Interviewer: Which surface does this 89-residue minibinder cover on its target, the putative regulatory protein LEPBI_I0950 from Leptospiraceae?

Target sequence, possibly a single domain: MSSFPVLNVGFSNVVFVSKILTILLADSAGAKRLRTEAKSENRLIDATCGRKTRSVLVLESGHILLSAIRPESLSKRLETGDNHIGEGEEESED

Starting binder: DKNDNKYVDIKTKNKIFIKLLYYFLELLLKPELIKSPEELKKAYAEPEDKLYIVMNINKVKRLAKEQLKKGKMSKELYDLFIKELDEAQ

Predicted complex (target, then binder):
Amino acid sequence: MSSFPVLNVGFSNVVFVSKILTILLADSAGAKRLRTEAKSENRLIDATCGRKTRSVLVLESGHILLSAIRPESLSKRLETGDNHIGEGEEESED
Amino acid sequence: DKNDNKYVDIKTKNKIFIKLLYYFLELLLKPELIKSPEELKKAYAEPEDKLYIVMNINKVKRLAKEQLKKGKMSKELYDLFIKELDEAQ
Repeated sequence: MSSFPVLNVGFSNVVFVSKILTILLADSAGAKRLRTEAKSENRLIDATCGRKTRSVLVLESGHILLSAIRPESLSKRLETGDNHIGEGEEESED
Repeated sequence: DKNDNKYVDIKTKNKIFIKLLYYFLELLLKPELIKSPEELKKAYAEPEDKLYIVMNINKVKRLAKEQLKKGKMSKELYDLFIKELDEAQ
């Protein structure tokens, strides 16, 4: 019944939940490879606004989206529908 | 709840699953296999020792079945991938 659920991926950027296949830790070796390949093929969407990338989202379209929100926080947002969980993480420099 | 928008958190040290997952993602996301399939498999021959991933498991299963029907994924790899997905959940 959730017709248009969206996930906030930081800095007021949203993605339709139905378009997300997976969310990976940005520092995983496979995520780094997918990110590099997506950039070279113009399939990279950077939603970090220059902050530390914490999540790599694989979308059904073949695009790779970069978020400054941690995958654990995004997962909890997906589970609860509360897009404020982990709010402020995107501003952190660590 | 009837939709396939359910996500699960998977934490795993299963290198076979990690290899199959990244191979599947590369196979799915490349519009053309300009590079040979053997080169893609080599790129993921040495996966990290552990992985945390949030996954829409029902969509991944559906897309894997489509790759099998298209002949892009062998029956043997498909069956193993589905088995590993079920066990990781």

Designer: It covers an exposed strand edge, target L21 to L25, and its surroundings. Target V17, I20 and L78 form a greasy patch on one side, while L34 and the charged R33, E37 and E41 lie on the other. All structures and binding effects here come from computation, with nothing measured.

Interviewer: Y7W+V54A in the binder: good idea or bad idea?

Designer: Bad idea; predicted binding drops. On the binder's first strand, tryptophan reaches more of the greasy patch but gives up tyrosine's hydrogen bonding to the backbone of target V17 and I20. On the second, alanine keeps the backbone pairing with target I23 but loses touch with S75. Either could be responsible.

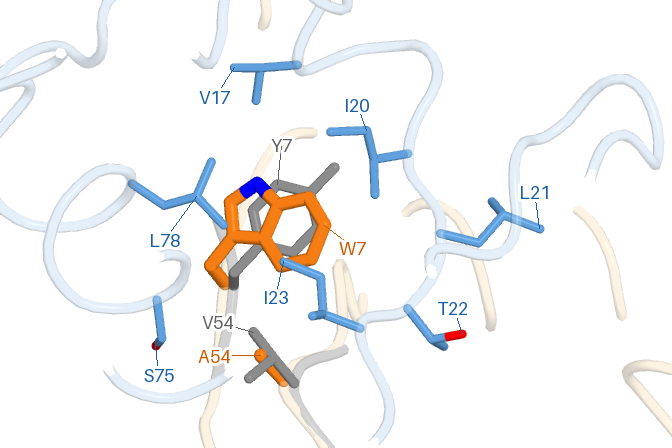
Y7W+V54A near target V17, I20, I23 and S75, with old side chains gray, new ones orange and target residues blue. In every panel, a dashed line is a polar contact in that particular model; the text follows the consensus of the predictions, so the two can differ.

Interviewer: Could Y22F weaken the interaction?

Designer: Unlikely; it is predicted to strengthen it, and becomes the running best. This residue in the binder's first helix loses its hydrogen bond to target S28, but still rests against L24 and G30 and now meets L34. A purely nonpolar ring probably suits those leucines better.

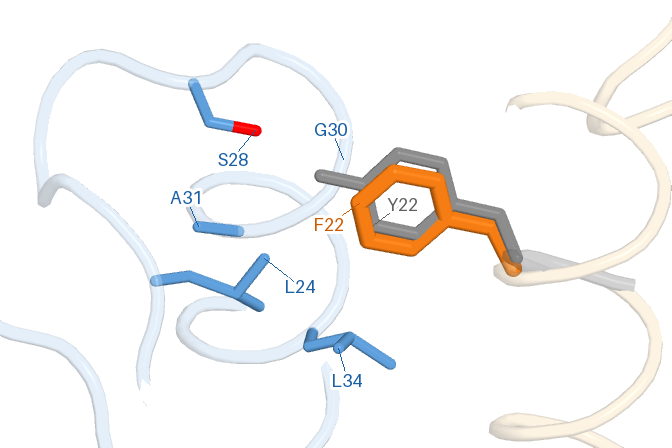
Y22F among target L24, S28, G30 and L34.

Interviewer: Any binding penalty from Y7F+P47M?

Designer: None; the model gives a bonus, so both edits join Y22F. Binder F7 keeps the packing against target V17, I20 and L78 without tyrosine's hydroxyl. Loop residue M47 grazes target G30, where proline had no lasting contact, and binder N56 gains a hydrogen bond to the target's I20 backbone. The credit can't be divided between the edits.

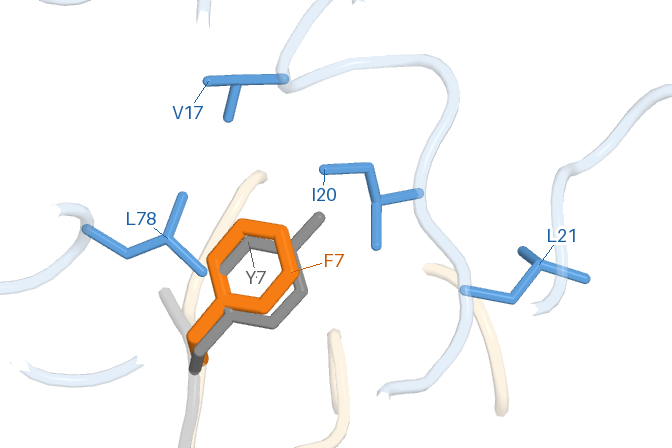
Y7F beside target V17, I20 and L78.

Interviewer: What's the verdict on D49K+N56D?

Designer: Very unfavourable: predicted binding is far weaker, and the model cannot place the binder reliably. Binder D49, in a loop, has no lasting target contact, but N56 on the second strand pairs with target L21 and hydrogen-bonds to the I20 backbone. Aspartate cannot donate that side-chain bond, which may matter, though so may the charge reversal at 49.

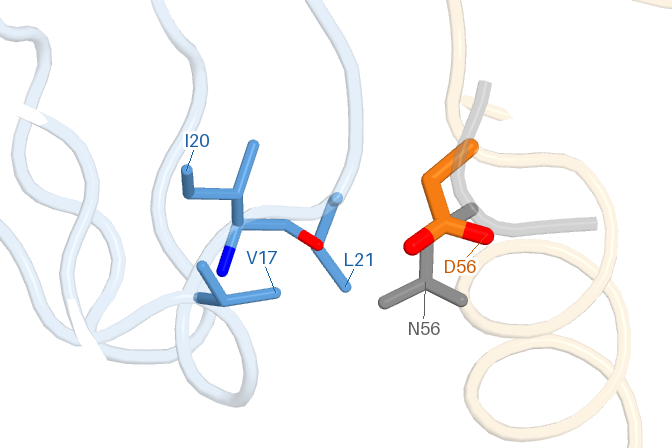
N56D near target I20 and L21, with the variant overlaid on the earlier pose.

Interviewer: Is E48K+Y52I a favourable change?

Designer: No, it is predicted to be strongly unfavourable. The binder's loop residue E48 lies against target S28 and A29, and lysine lets go of both. On the second strand, Y52 spreads over target L25, P71 and E72, whereas isoleucine makes only a backbone bond with L25. Two footholds apparently go at once.

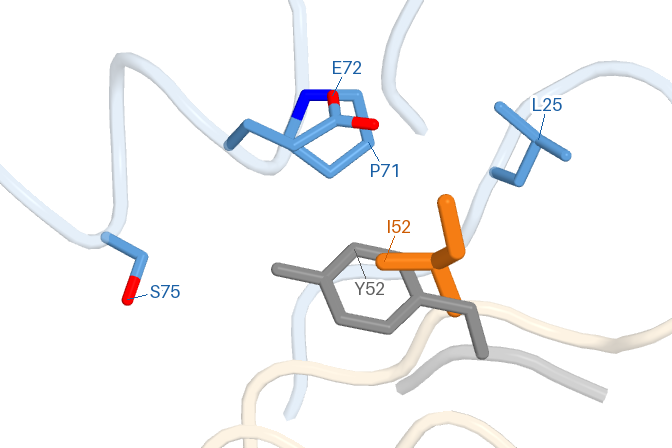
Y52I facing target L25, P71 and E72.

Interviewer: Is the A43P+E48Q version a better binder than the running best?

Designer: No, a poorer one in the prediction. Proline in the binder's second helix loses alanine's faint contact with target R33 and may disturb the helix. Glutamine at 48 only brushes target S28, A29 and G30, without glutamate's hydrogen bond to the A29 backbone. A carboxylate may simply be the better acceptor there.

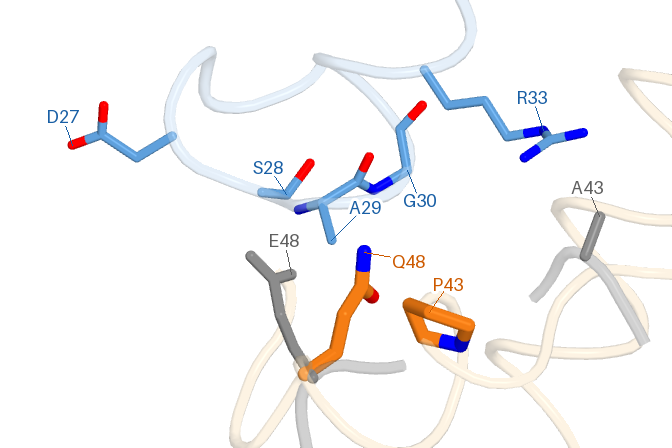
A43P+E48Q near target S28, A29, G30 and R33.

Interviewer: V54L: good idea or bad idea?

Designer: Bad idea; computed affinity falls. Leucine keeps valine's backbone pairing with target I23 and its packing against I23 and S75, so the contacts don't explain the drop. Valine's branching close to the backbone generally suits strands, which could be the reason.

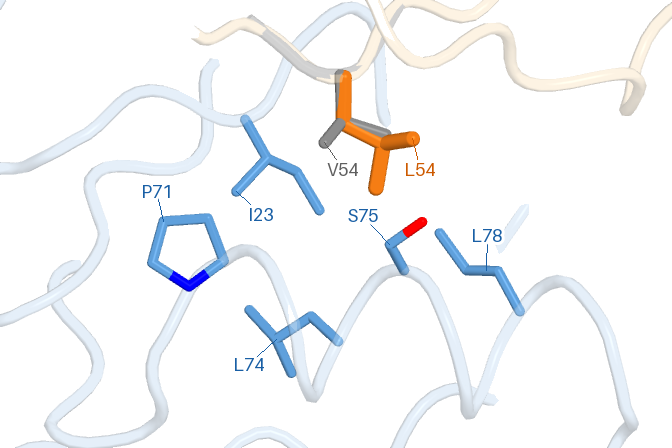
V54L against target I23 and S75.

Interviewer: Could E26N+K35R weaken the interaction?

Designer: Yes, the prediction is that it does. In the binder's first helix, asparagine removes a like-charge pairing with target E37, but also loses glutamate's packing against L34. In the following loop, K35 forms a salt bridge with target E37 that arginine fails to keep. Those losses seem to outweigh any relief from repulsion.

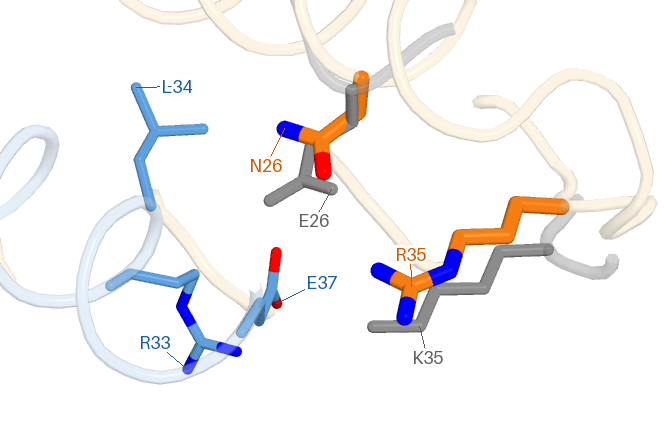
E26N+K35R near target R33, L34 and E37.

Interviewer: Any binding penalty from A43P+V54A?

Designer: Yes, a predicted penalty. As before, binder P43 slips away from target R33, and A54 holds on to target I23 but not S75. Each edit has now appeared in two weaker designs, though never alone, so the blame stays unassigned.

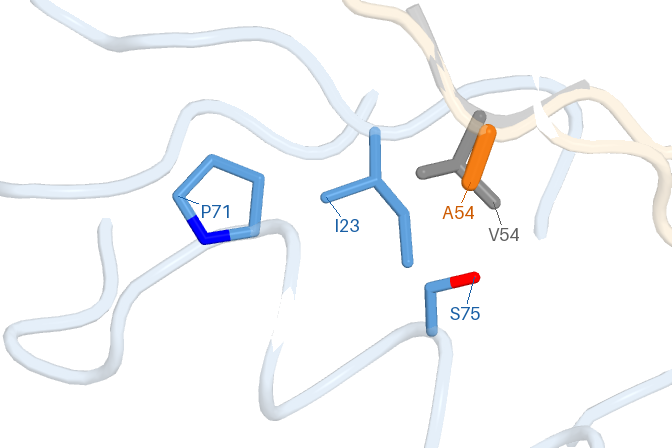
V54A beside target I23 and S75.

Interviewer: What's the verdict on Y44K+L63E?

Designer: Unfavourable, with weaker modelled binding. Y44 in the binder's second helix leans on target R33, and L63 in the third leans on target L21. Neither replacement keeps its contact. Plausibly, lysine is repelled by the arginine, and glutamate makes a poor partner for leucine.

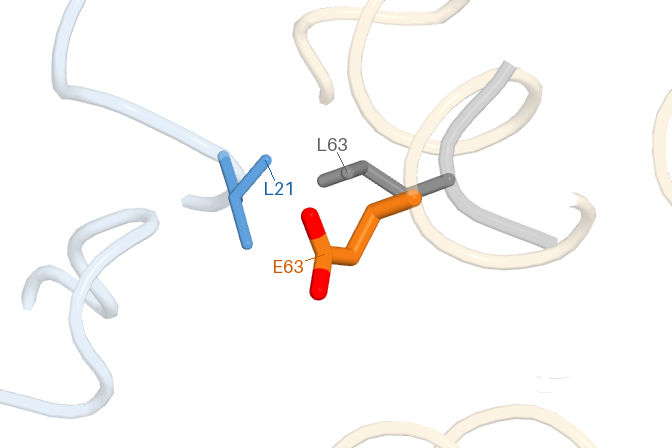
L63E next to target L21.

Interviewer: Is Y52R+K59Y a favourable change?

Designer: No, predicted binding is much worse, with no dependable binding position. The edits remove the ring covering target L25, P71 and E72, along with a third-helix lysine that hydrogen-bonds to the target's S18 backbone and forms a salt bridge with E60. Tyrosine cannot replace that charge, and arginine presumably fits the ring's site poorly.

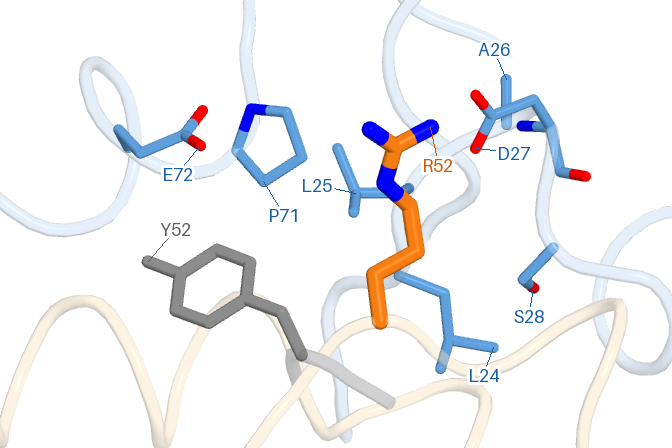
Y52R near target L25, P71 and E72, with the variant superimposed on the earlier pose.

Interviewer: Is the F22L+E48W version a better binder than the running best?

Designer: No, it is expected to be far poorer, and how it would dock is uncertain. Leucine offers less surface than binder F22 to target L24, G30 and L34. Tryptophan puts a bulky ring where binder E48 accepts a hydrogen bond from the target's A29 backbone. Either mismatch could unseat the binder.

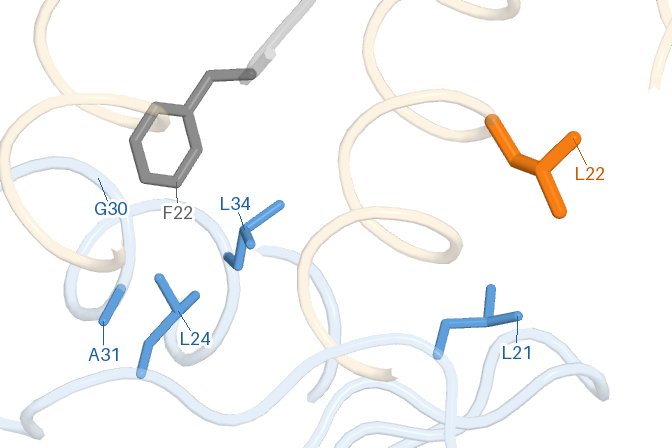
F22L near target L24, G30 and L34, with the variant set onto the earlier pose.

Interviewer: Y52D+V60A: good idea or bad idea?

Designer: Bad idea; predicted binding drops steeply, and the model settles on no convincing arrangement. Binder V60, in the third helix, only skims target L21 and T22, so I suspect the swap of Y52's broad ring for a small acid near target E72. All three replacements of Y52 fare badly, but each comes with a second edit.

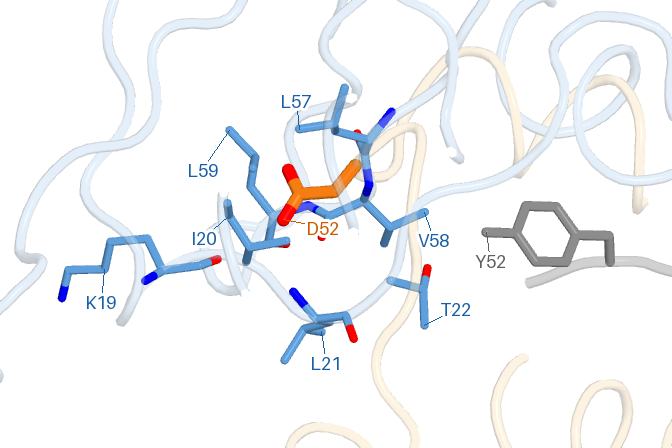
Y52D with the variant overlaid on the earlier pose, and target K19 to T22 and L57 to L59 drawn.

Interviewer: Could I16L+L29A weaken the interaction?

Designer: Unlikely; it should strengthen it according to the model, and this becomes the running best. Both edits lie in the binder's first helix, where position 16 has no lasting target contact either way. Alanine at 29 trades leucine's contacts with target V58 and G62 for one with R43. Meanwhile binder L25 gains target L34 and V58, and binder K30 loses its salt bridge to target E41. The smaller residue may let the helix settle differently, but binder L25 gains those same contacts in some weaker designs, so they aren't the whole explanation.

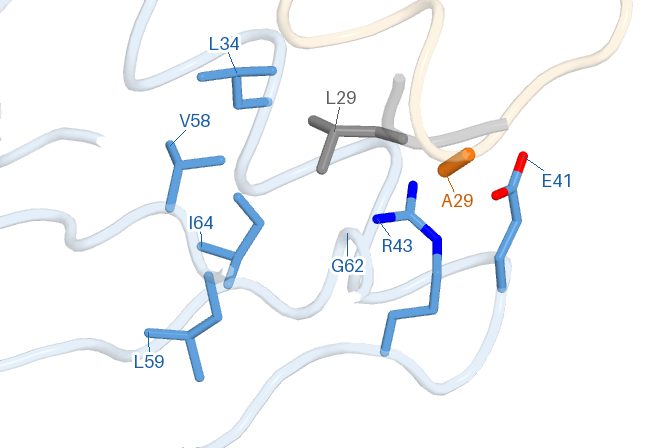
L29A among target L34, R43, V58 and G62.

Interviewer: Any binding penalty from F7W+M47Y?

Designer: Yes, a large predicted penalty. Tryptophan keeps the greasy patch and adds target L21, while tyrosine loses methionine's light touch on target G30 and R33. Elsewhere, binder Y52 stops packing against target L25, I53 leaves target T22, and E48 loses a hydrogen bond to target S28. The extra bulk may shift the binder's seating.

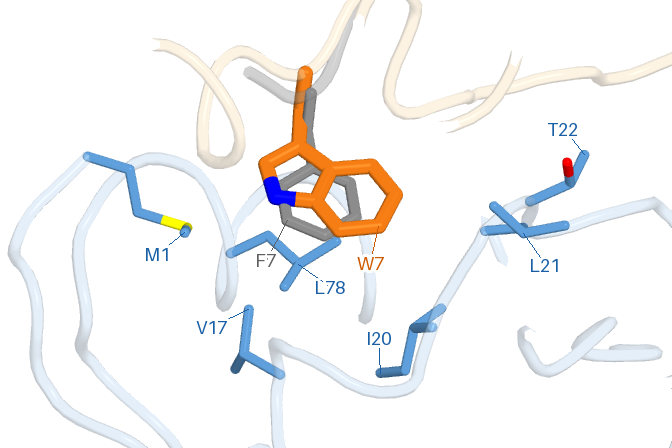
F7W against target V17, I20, L21 and L78.

Interviewer: What's the verdict on E26K+N56Q?

Designer: Strongly unfavourable, with far weaker computed binding. Lysine gains a salt bridge with target E37, but forfeits glutamate's bridge to R33 and its packing against R33 and L34. Glutamine keeps the backbone pairing with target L21, while binder E48 loses hydrogen bonds to target S28 and G30. Complementing E37 apparently doesn't make up for the rest, though the longer side chain at 56 could share the blame.

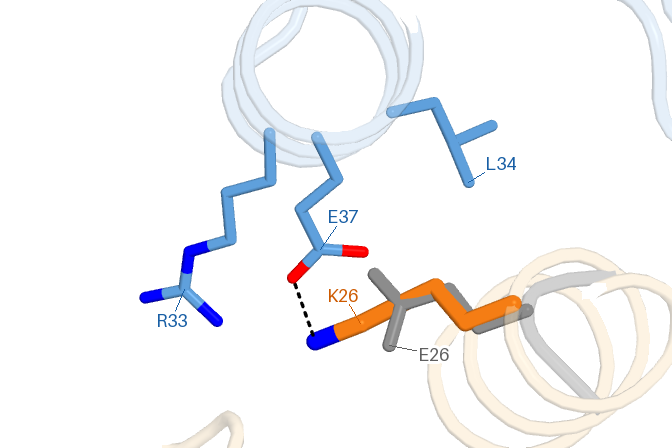
E26K beside target R33, L34 and E37.

Interviewer: Which design comes out best overall?

Designer: The one carrying Y7F+I16L+Y22F+L29A+P47M. It is predicted to bind far better than the start, with a confidently modelled interface.

Its sequence is: DKNDNKFVDIKTKNKLFIKLLFYFLELLAKPELIKSPEELKKAYAEMEDKLYIVMNINKVKRLAKEQLKKGKMSKELYDLFIKELDEAQ

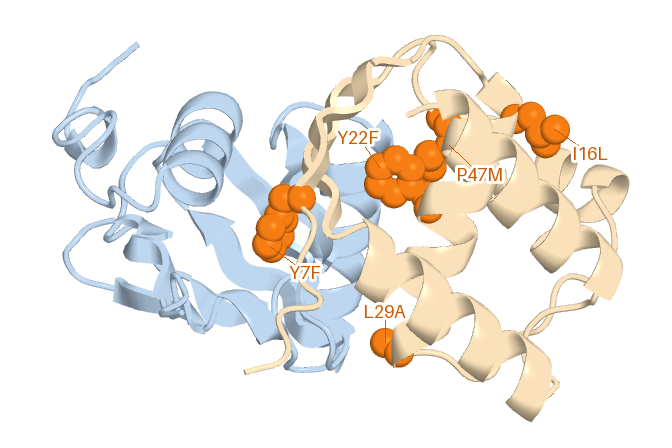
The final complex, with the target pale blue, the binder pale orange and side chains changed from the start as orange spheres.

Interviewer: So what does this target want from a binder?

Designer: The predictions favor a strand that pairs with target L21 and I23 through binder N56 and V54, surrounded by well-fitted nonpolar groups. That means phenylalanine at 7 for target V17, I20 and L78, phenylalanine at 22 for L24 and L34, tyrosine at 52 over L25 and P71, and leucine at 63 against L21. Alanine at 29 works alongside binder L25.

Around that core, they favor binder E48 hydrogen-bonding near target S28, E26 and Y44 meeting target R33, and K59 reaching the backbone of target S18. They lean against tryptophan at 7, resizing V54, proline at 43, replacing E26 or E48, and charges in place of the packing residues at 44, 52 and 63. Only Y22F and V54L appear alone, so the other preferences are inferences from paired edits.